Client: What is the target, and how does the starting design sit on it?

Consultant: The target is a Thermoflexus protein, or possibly one domain of it, described as the cytotoxic translational repressor of a toxin-antitoxin stability system. The binder is a nanobody that the predictions cannot yet place reliably on it. Every structure and every gain, loss or tie here is a computational estimate, not a measurement.

Client: Here is the target sequence: MLTIRFSRKALKDLERLPTKHRQQILEHIALLAEEANPRLTKIRHDRGLLLSHRAGEYRLYVQRGRGLLQILGIRKRNDAYR

And here is the starting nanobody: EVQLQASGGGLVQPGGSLRLSCAASGITVSKYTMSWYRQAPGKQREVVATISSRGTKMYQDSVEGRFTISRDMAKNTVYLQMNSLKPEDTAVYFCNANNGKNPDDNYWGQGTQVTVSS

Here is the predicted structure of the unmutated complex.
Amino acid sequence: MLTIRFSRKALKDLERLPTKHRQQILEHIALLAEEANPRLTKIRHDRGLLLSHRAGEYRLYVQRGRGLLQILGIRKRNDAYR
Amino acid sequence: EVQLQASGGGLVQPGGSLRLSCAASGITVSKYTMSWYRQAPGKQREVVATISSRGTKMYQDSVEGRFTISRDMAKNTVYLQMNSLKPEDTAVYFCNANNGKNPDDNYWGQGTQVTVSS
Repeated sequence: MLTIRFSRKALKDLERLPTKHRQQILEHIALLAEEANPRLTKIRHDRGLLLSHRAGEYRLYVQRGRGLLQILGIRKRNDAYR
Repeated sequence: EVQLQASGGGLVQPGGSLRLSCAASGITVSKYTMSWYRQAPGKQREVVATISSRGTKMYQDSVEGRFTISRDMAKNTVYLQMNSLKPEDTAVYFCNANNGKNPDDNYWGQGTQVTVSS
């Protein structure tokens, strides 16, 4: 079970969401931290491994470390850069 | 009727400790995602710590390692142990209970003031 930590940016992203979606995101993060083999998609590795996870309408951007899962950002899936 | 009674705030010197309590009635805390939020003057309310219904603990990075969220099933109460307090922790702290399956199952307690000052 990983310890979860939110960056300042992720906190701002979280607080901008409608209350219902914020709550759904928090539940997804809790489940992600409990999974032995979480579904994480590699995005980038030039500054360490940057991963994403699909949470309903949103995508979570995360980094893993020593017993820690850092939540770096939350984006609505339609807002992803093309 | 759902009630969340937050208590344990106060005035403390930097480096000190406080323990906040959120006593719940009308819900069972183990069936909810329980969170502590805080709001400093002129700032938006922000999540500080969360414990999921499954017991997973989550923290804002500025408090990780200093704050510990926990719950007591027998007392139906959620706690926030705050150690190594800093002036930037000064805020009104709020308890929240949320059931992500039912959007109407979202409850807030009244705030308790925490002041960290020399």

Numbering runs sequentially along each chain, with no antibody scheme. What happens with R54A, in the binder's CDR2 loop?

Consultant: It ranks lower than the start. The edit cuts a long, positive side chain down to a methyl group, but neither version has a dependable pose, so contacts cannot explain the drop.

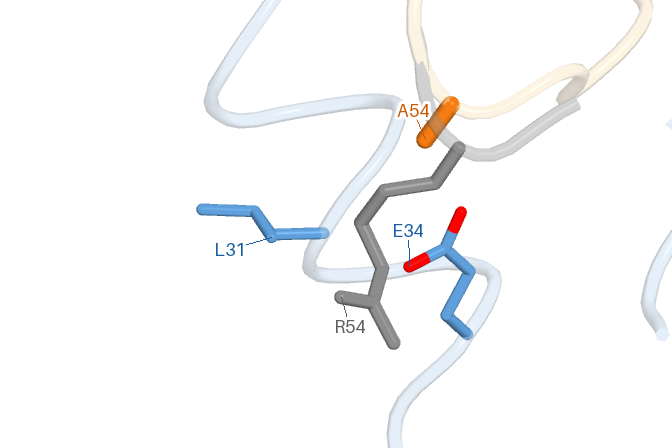
R54A near the target's Leu31 and Glu34, with the old side chain in gray, the new one in orange and target residues in blue. The close-ups each come from a single predicted structure, whose polar contacts are dashed; the text counts only contacts that most of the models share.

Client: What about R54I+M58E, both in CDR2?

Consultant: That pair is expected to hurt. It swaps a charge for a hydrophobic group at 54 and does the reverse at 58. The placement stays uncertain, and neither edit can be singled out.

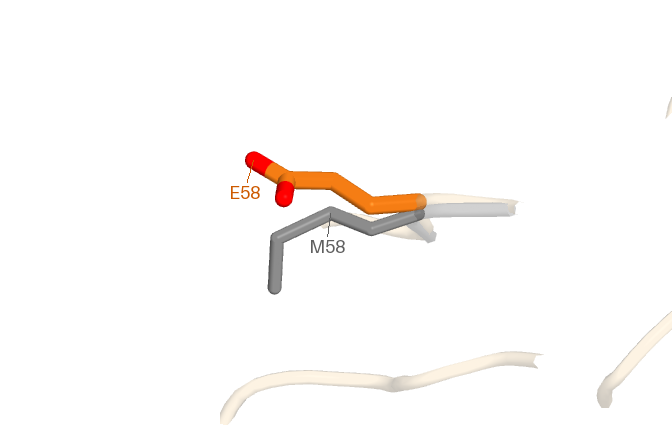
M58E, with the old binder laid onto the new pose and no target residue close enough to draw.

Client: And T56A+P103I?

Consultant: This also falls below the start. CDR2 loses a hydroxyl and CDR3 loses a rigid proline, with no reliable interface to show which matters.

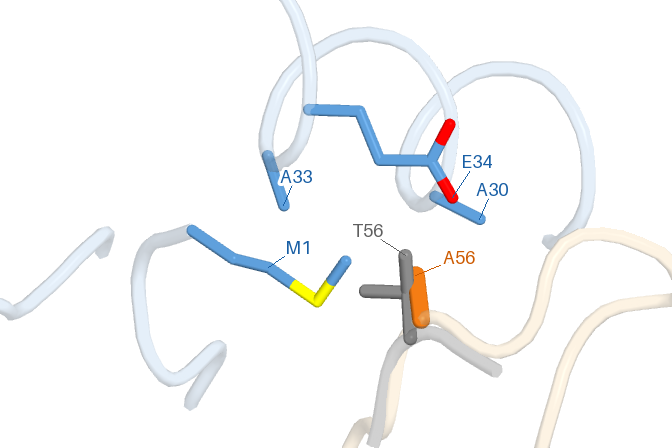
T56A near the target's Met1, Ala30, Ala33 and Glu34.

Client: How does T33I+T56D fare?

Consultant: It is predicted to be harmful. One threonine, in CDR1, turns hydrophobic and the other, in CDR2, turns acidic. The binder still has no settled position.

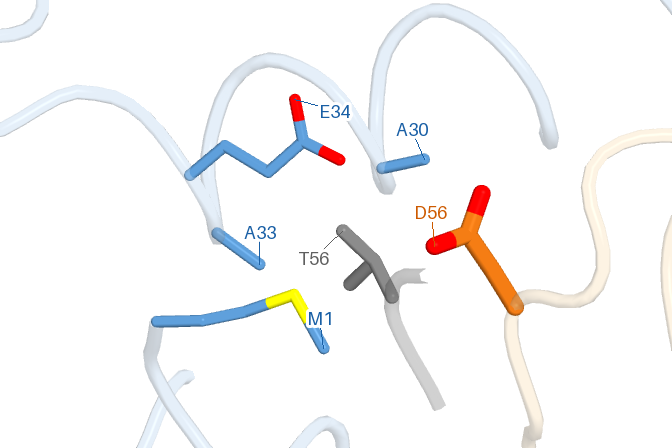
T56D near the target's Met1, Ala30, Ala33 and Glu34.

Client: What does R54I+Y59W do?

Consultant: It ranks lower. Removing the charge at 54 while enlarging the aromatic ring at 59 yields no trustworthy pose, so the cause is unclear.

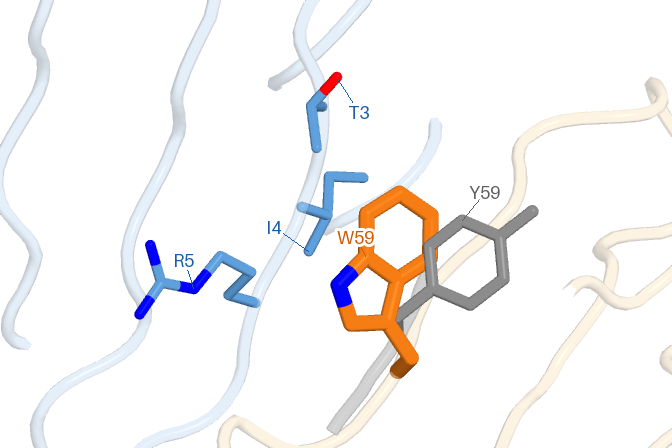
Y59W near the target's Thr3, Ile4 and Arg5.

Client: And T33S+K57I?

Consultant: The modelled interaction gets weaker. Ser33 keeps a hydroxyl but loses a methyl, and Ile57 removes a positive charge from CDR2. There are again no reliable contacts to interpret, and the start remains the best design so far.

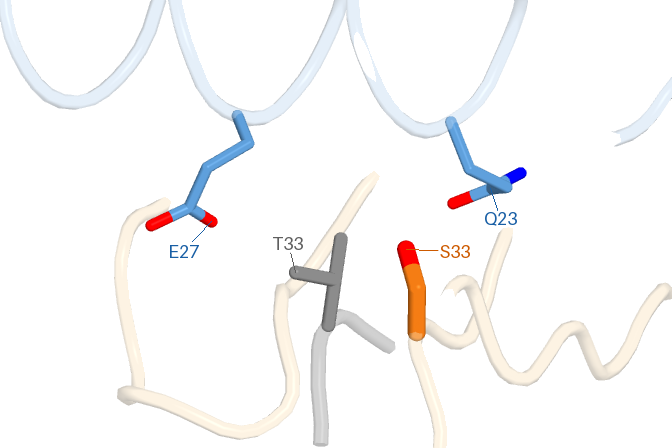
T33S near the target's Gln23 and Glu27.

Client: What about N98I+D104G, both in CDR3?

Consultant: This ranks higher and becomes the best design so far. A credible pose appears, with the binder's Ile98 resting against the target's helical residues Thr19, Arg22 and Gln23. Although these are polar, their carbon portions offer a surface that isoleucine can cover. Gly104 makes no consistent contact, but it may help by freeing the loop or removing a charge, so the credit belongs to the pair.

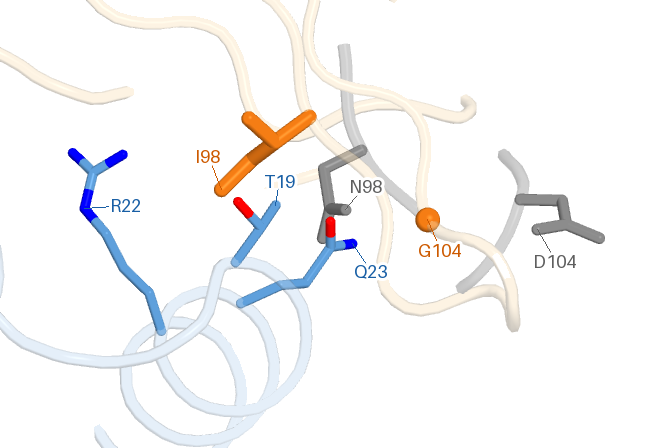
N98I+D104G with the target's Thr19, Arg22 and Gln23.

Client: With those carried forward, what does R54L do?

Consultant: It is expected to hurt. The binder's Arg54 lies against the target's Leu31 and forms a salt bridge with Glu34. Leucine only leans on Glu34, and the binder's Ser53 also loses its hydrogen bond to the target's Glu27. A purely hydrophobic side chain seems a poor match for this acidic patch, and Arg54 stays.

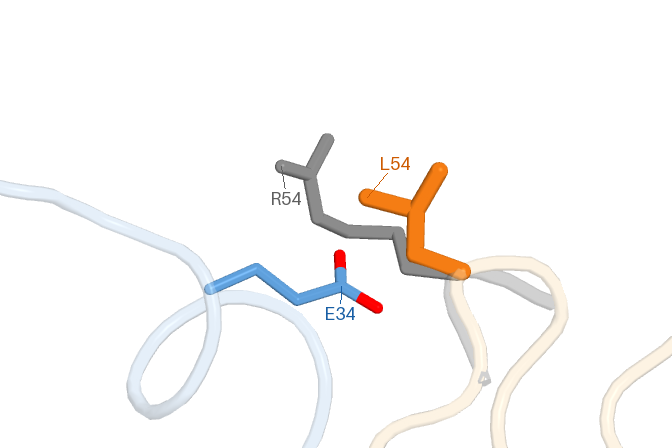
R54L near the target's Glu34, with the old binder laid onto the new pose.

Client: And R54Q+N96Q?

Consultant: It ranks far lower, and the pose becomes unreliable. Glutamine cannot form Arg54's salt bridge. The binder's Asn96, in CDR3, has no consistent target contact, though lengthening it could disturb the loop. This trial cannot separate those effects.

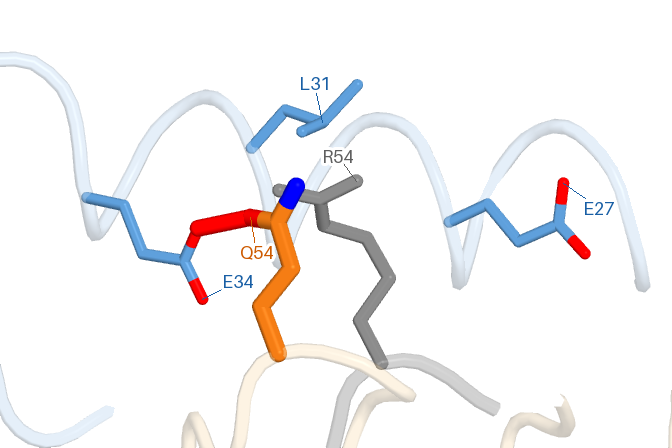
R54Q near the target's Glu27, Leu31 and Glu34.

Client: What happens with S52I, in CDR2?

Consultant: The modelled interaction gets much stronger, making this the best design so far. The binder's Ser52 only grazes the target's Glu27 and Ala30, whereas Ile52 nestles against Leu26 and Glu27. Meanwhile the binder's Thr33 and Ser53 lose their hydrogen bonds to Glu27, and Arg54 leaves Leu31. Covering the hydrophobic Leu26 apparently outweighs those losses, perhaps because exposed hydrogen bonds must compete with water.

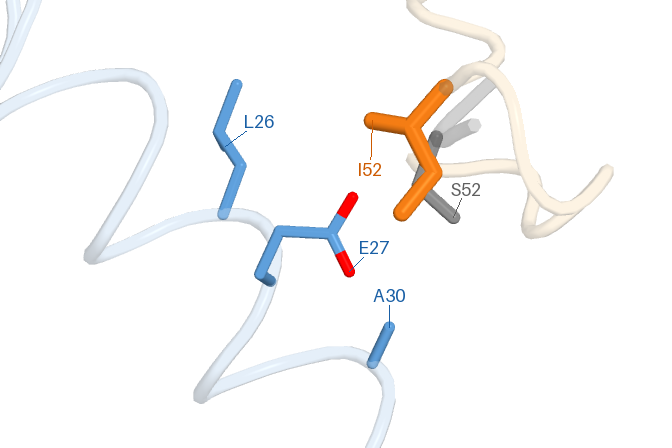
S52I with the target's Leu26, Glu27 and Ala30.

Client: With Ile52 in place, what about R54Q alone?

Consultant: It is predicted to be harmless, ranking about the same. Arg54 here forms salt bridges with the target's Glu27 and Glu34, while glutamine only brushes Glu27. Those bridges therefore look dispensable in this design, at least with a polar replacement. The earlier drop with R54Q+N96Q could reflect Gln96 or the absence of Ile52. With nothing gained, Arg54 is retained.

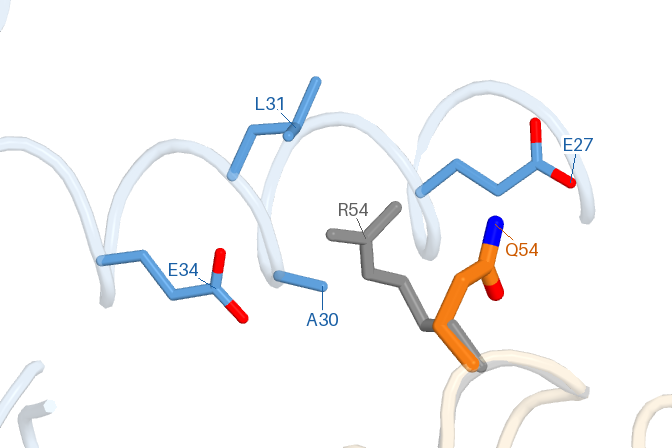
R54Q near the target's Glu27, Ala30, Leu31 and Glu34.

Client: And K57L, also in CDR2?

Consultant: The ranking is essentially unchanged. Lysine and leucine both make only glancing contact with the target's Ile4, so the new hydrophobic group probably has little to cover. The edit is not kept.

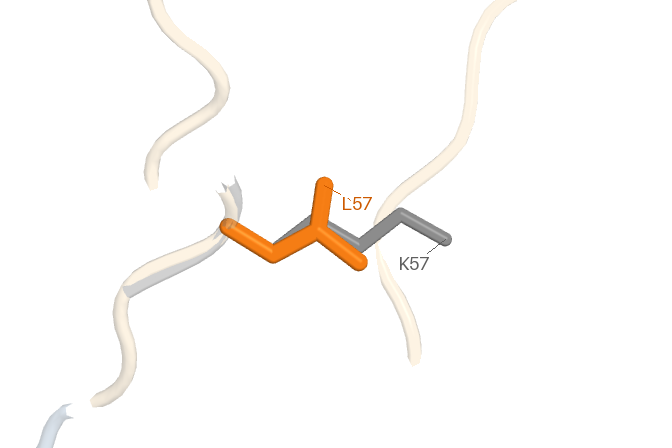
K57L, with no target residue close enough to draw.

Client: How does T33D fare, in CDR1?

Consultant: It is expected to be neutral. The binder's Thr33 hydrogen-bonds to the target's Gln23, while aspartate just skims Gln23 and Leu26. Elsewhere, the binder's Tyr37 gains a hydrogen bond to the target's Arg22, its Gln60 meets Arg8, and its Gly100 backbone bonds to Gln23. These gains may offset the loss. Thr33 stays.

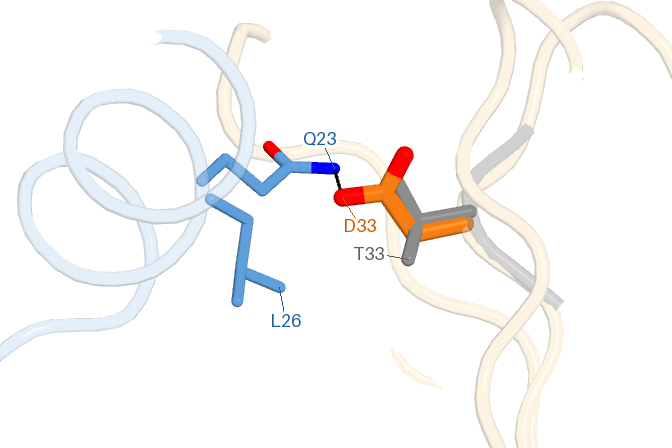
T33D near the target's Gln23 and Leu26.

Client: What about T33L+G100L?

Consultant: That is predicted to be very harmful, and the binder no longer has a reliable placement. Leucine cannot make Thr33's hydrogen bond to the target's Gln23, but the aspartate trial suggests that bond can be spared. Gly100, in CDR3, lightly touches the target's Lys20 and Gln23, so two leucines may crowd this helix. Either or both could be responsible.

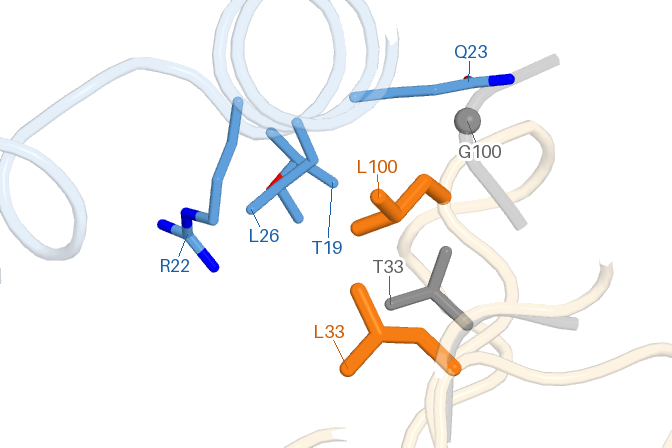
T33L+G100L with the target's Thr19, Arg22, Gln23 and Leu26.

Client: And T56V+G100A?

Consultant: The pair is expected to help, and it becomes the best design so far. The binder's Val56 keeps threonine's contact with the target's Ala30 and adds Met1, plausibly because a methyl suits those nonpolar neighbors better than a hydroxyl. Ala100 sits against the target's Gln23, where glycine hardly reaches. The binder's Gln60 also gains contact with the target's Arg8. Both edits add contact with little change in size, but their separate contributions are unknown.

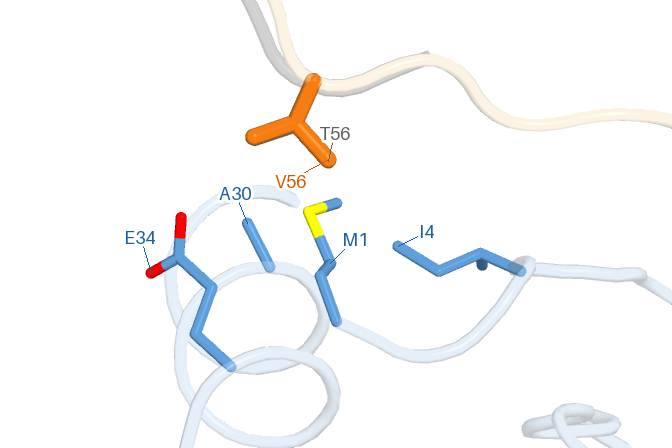
T56V near the target's Met1, Ile4, Ala30 and Glu34.

Client: What does I52Y+N106L do?

Consultant: It ranks far lower, with no dependable pose. Tyrosine may be too large for the spot where the binder's Ile52 meets the target's Leu26. Asn106, in CDR3, makes no consistent target contact, but leucine there could alter the loop, so tyrosine alone cannot be blamed.

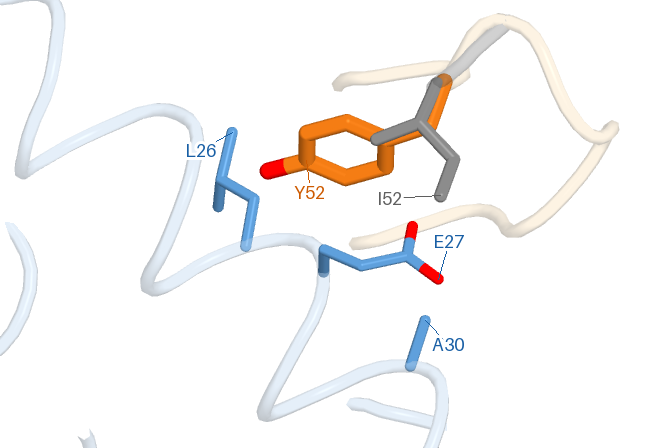
I52Y near the target's Leu26, Glu27 and Ala30, with the variant laid onto the earlier design's pose.

Client: Which design comes out best overall?

Consultant: The one carrying S52I+T56V+N98I+G100A+D104G. It ranks far higher than the start, and its interface is predicted with confidence.

Its sequence is: EVQLQASGGGLVQPGGSLRLSCAASGITVSKYTMSWYRQAPGKQREVVATIISRGVKMYQDSVEGRFTISRDMAKNTVYLQMNSLKPEDTAVYFCNAINAKNPGDNYWGQGTQVTVSS

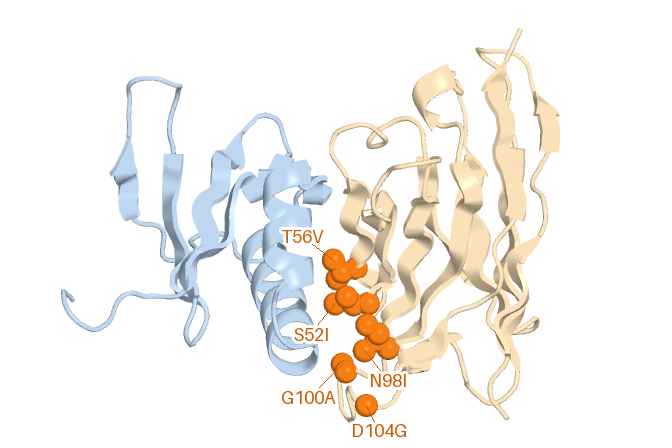
The final complex, with the target in pale blue, the binder in pale orange and the side chains that differ from the start as orange spheres.

Client: So what does this target want from a binder?

Consultant: The predictions favor medium-sized hydrophobic side chains along its helical face. The binder's Ile52 covers the target's Leu26, the clearest single gain. Nearby, Val56 meets the target's Met1 and Ala30, and Met58 reaches Ile4, Phe6, Leu26, Ile29 and Ala30. From CDR3, Ile98, the small Ala100 and Pro103 together cover the target's Thr19, Lys20 and Gln23.

The model also pairs the backbone of the binder's Tyr59 and Asp61 with the target's strand at Ile4 and Phe6. In the framework, Glu46 and Glu64 form salt bridges with the target's Arg8 and Arg5, Tyr37 hydrogen-bonds to Glu15, and Val47 and Gln60 touch Leu11. The binder's Arg38 sits near the like-charged Arg8, a possible strain. No trial isolates these contacts.

At binder position 54, facing the target's Glu27 and Glu34, the predictions favor arginine, with glutamine tolerated once Ile52 is present. Position 33, beside the target's Gln23, accepts threonine or aspartate, and leucine at 57 adds nothing. They argue against alanine or leucine at 54 and, less certainly because the edits come in pairs, against an aromatic ring at 52 or leucines at both 33 and 100.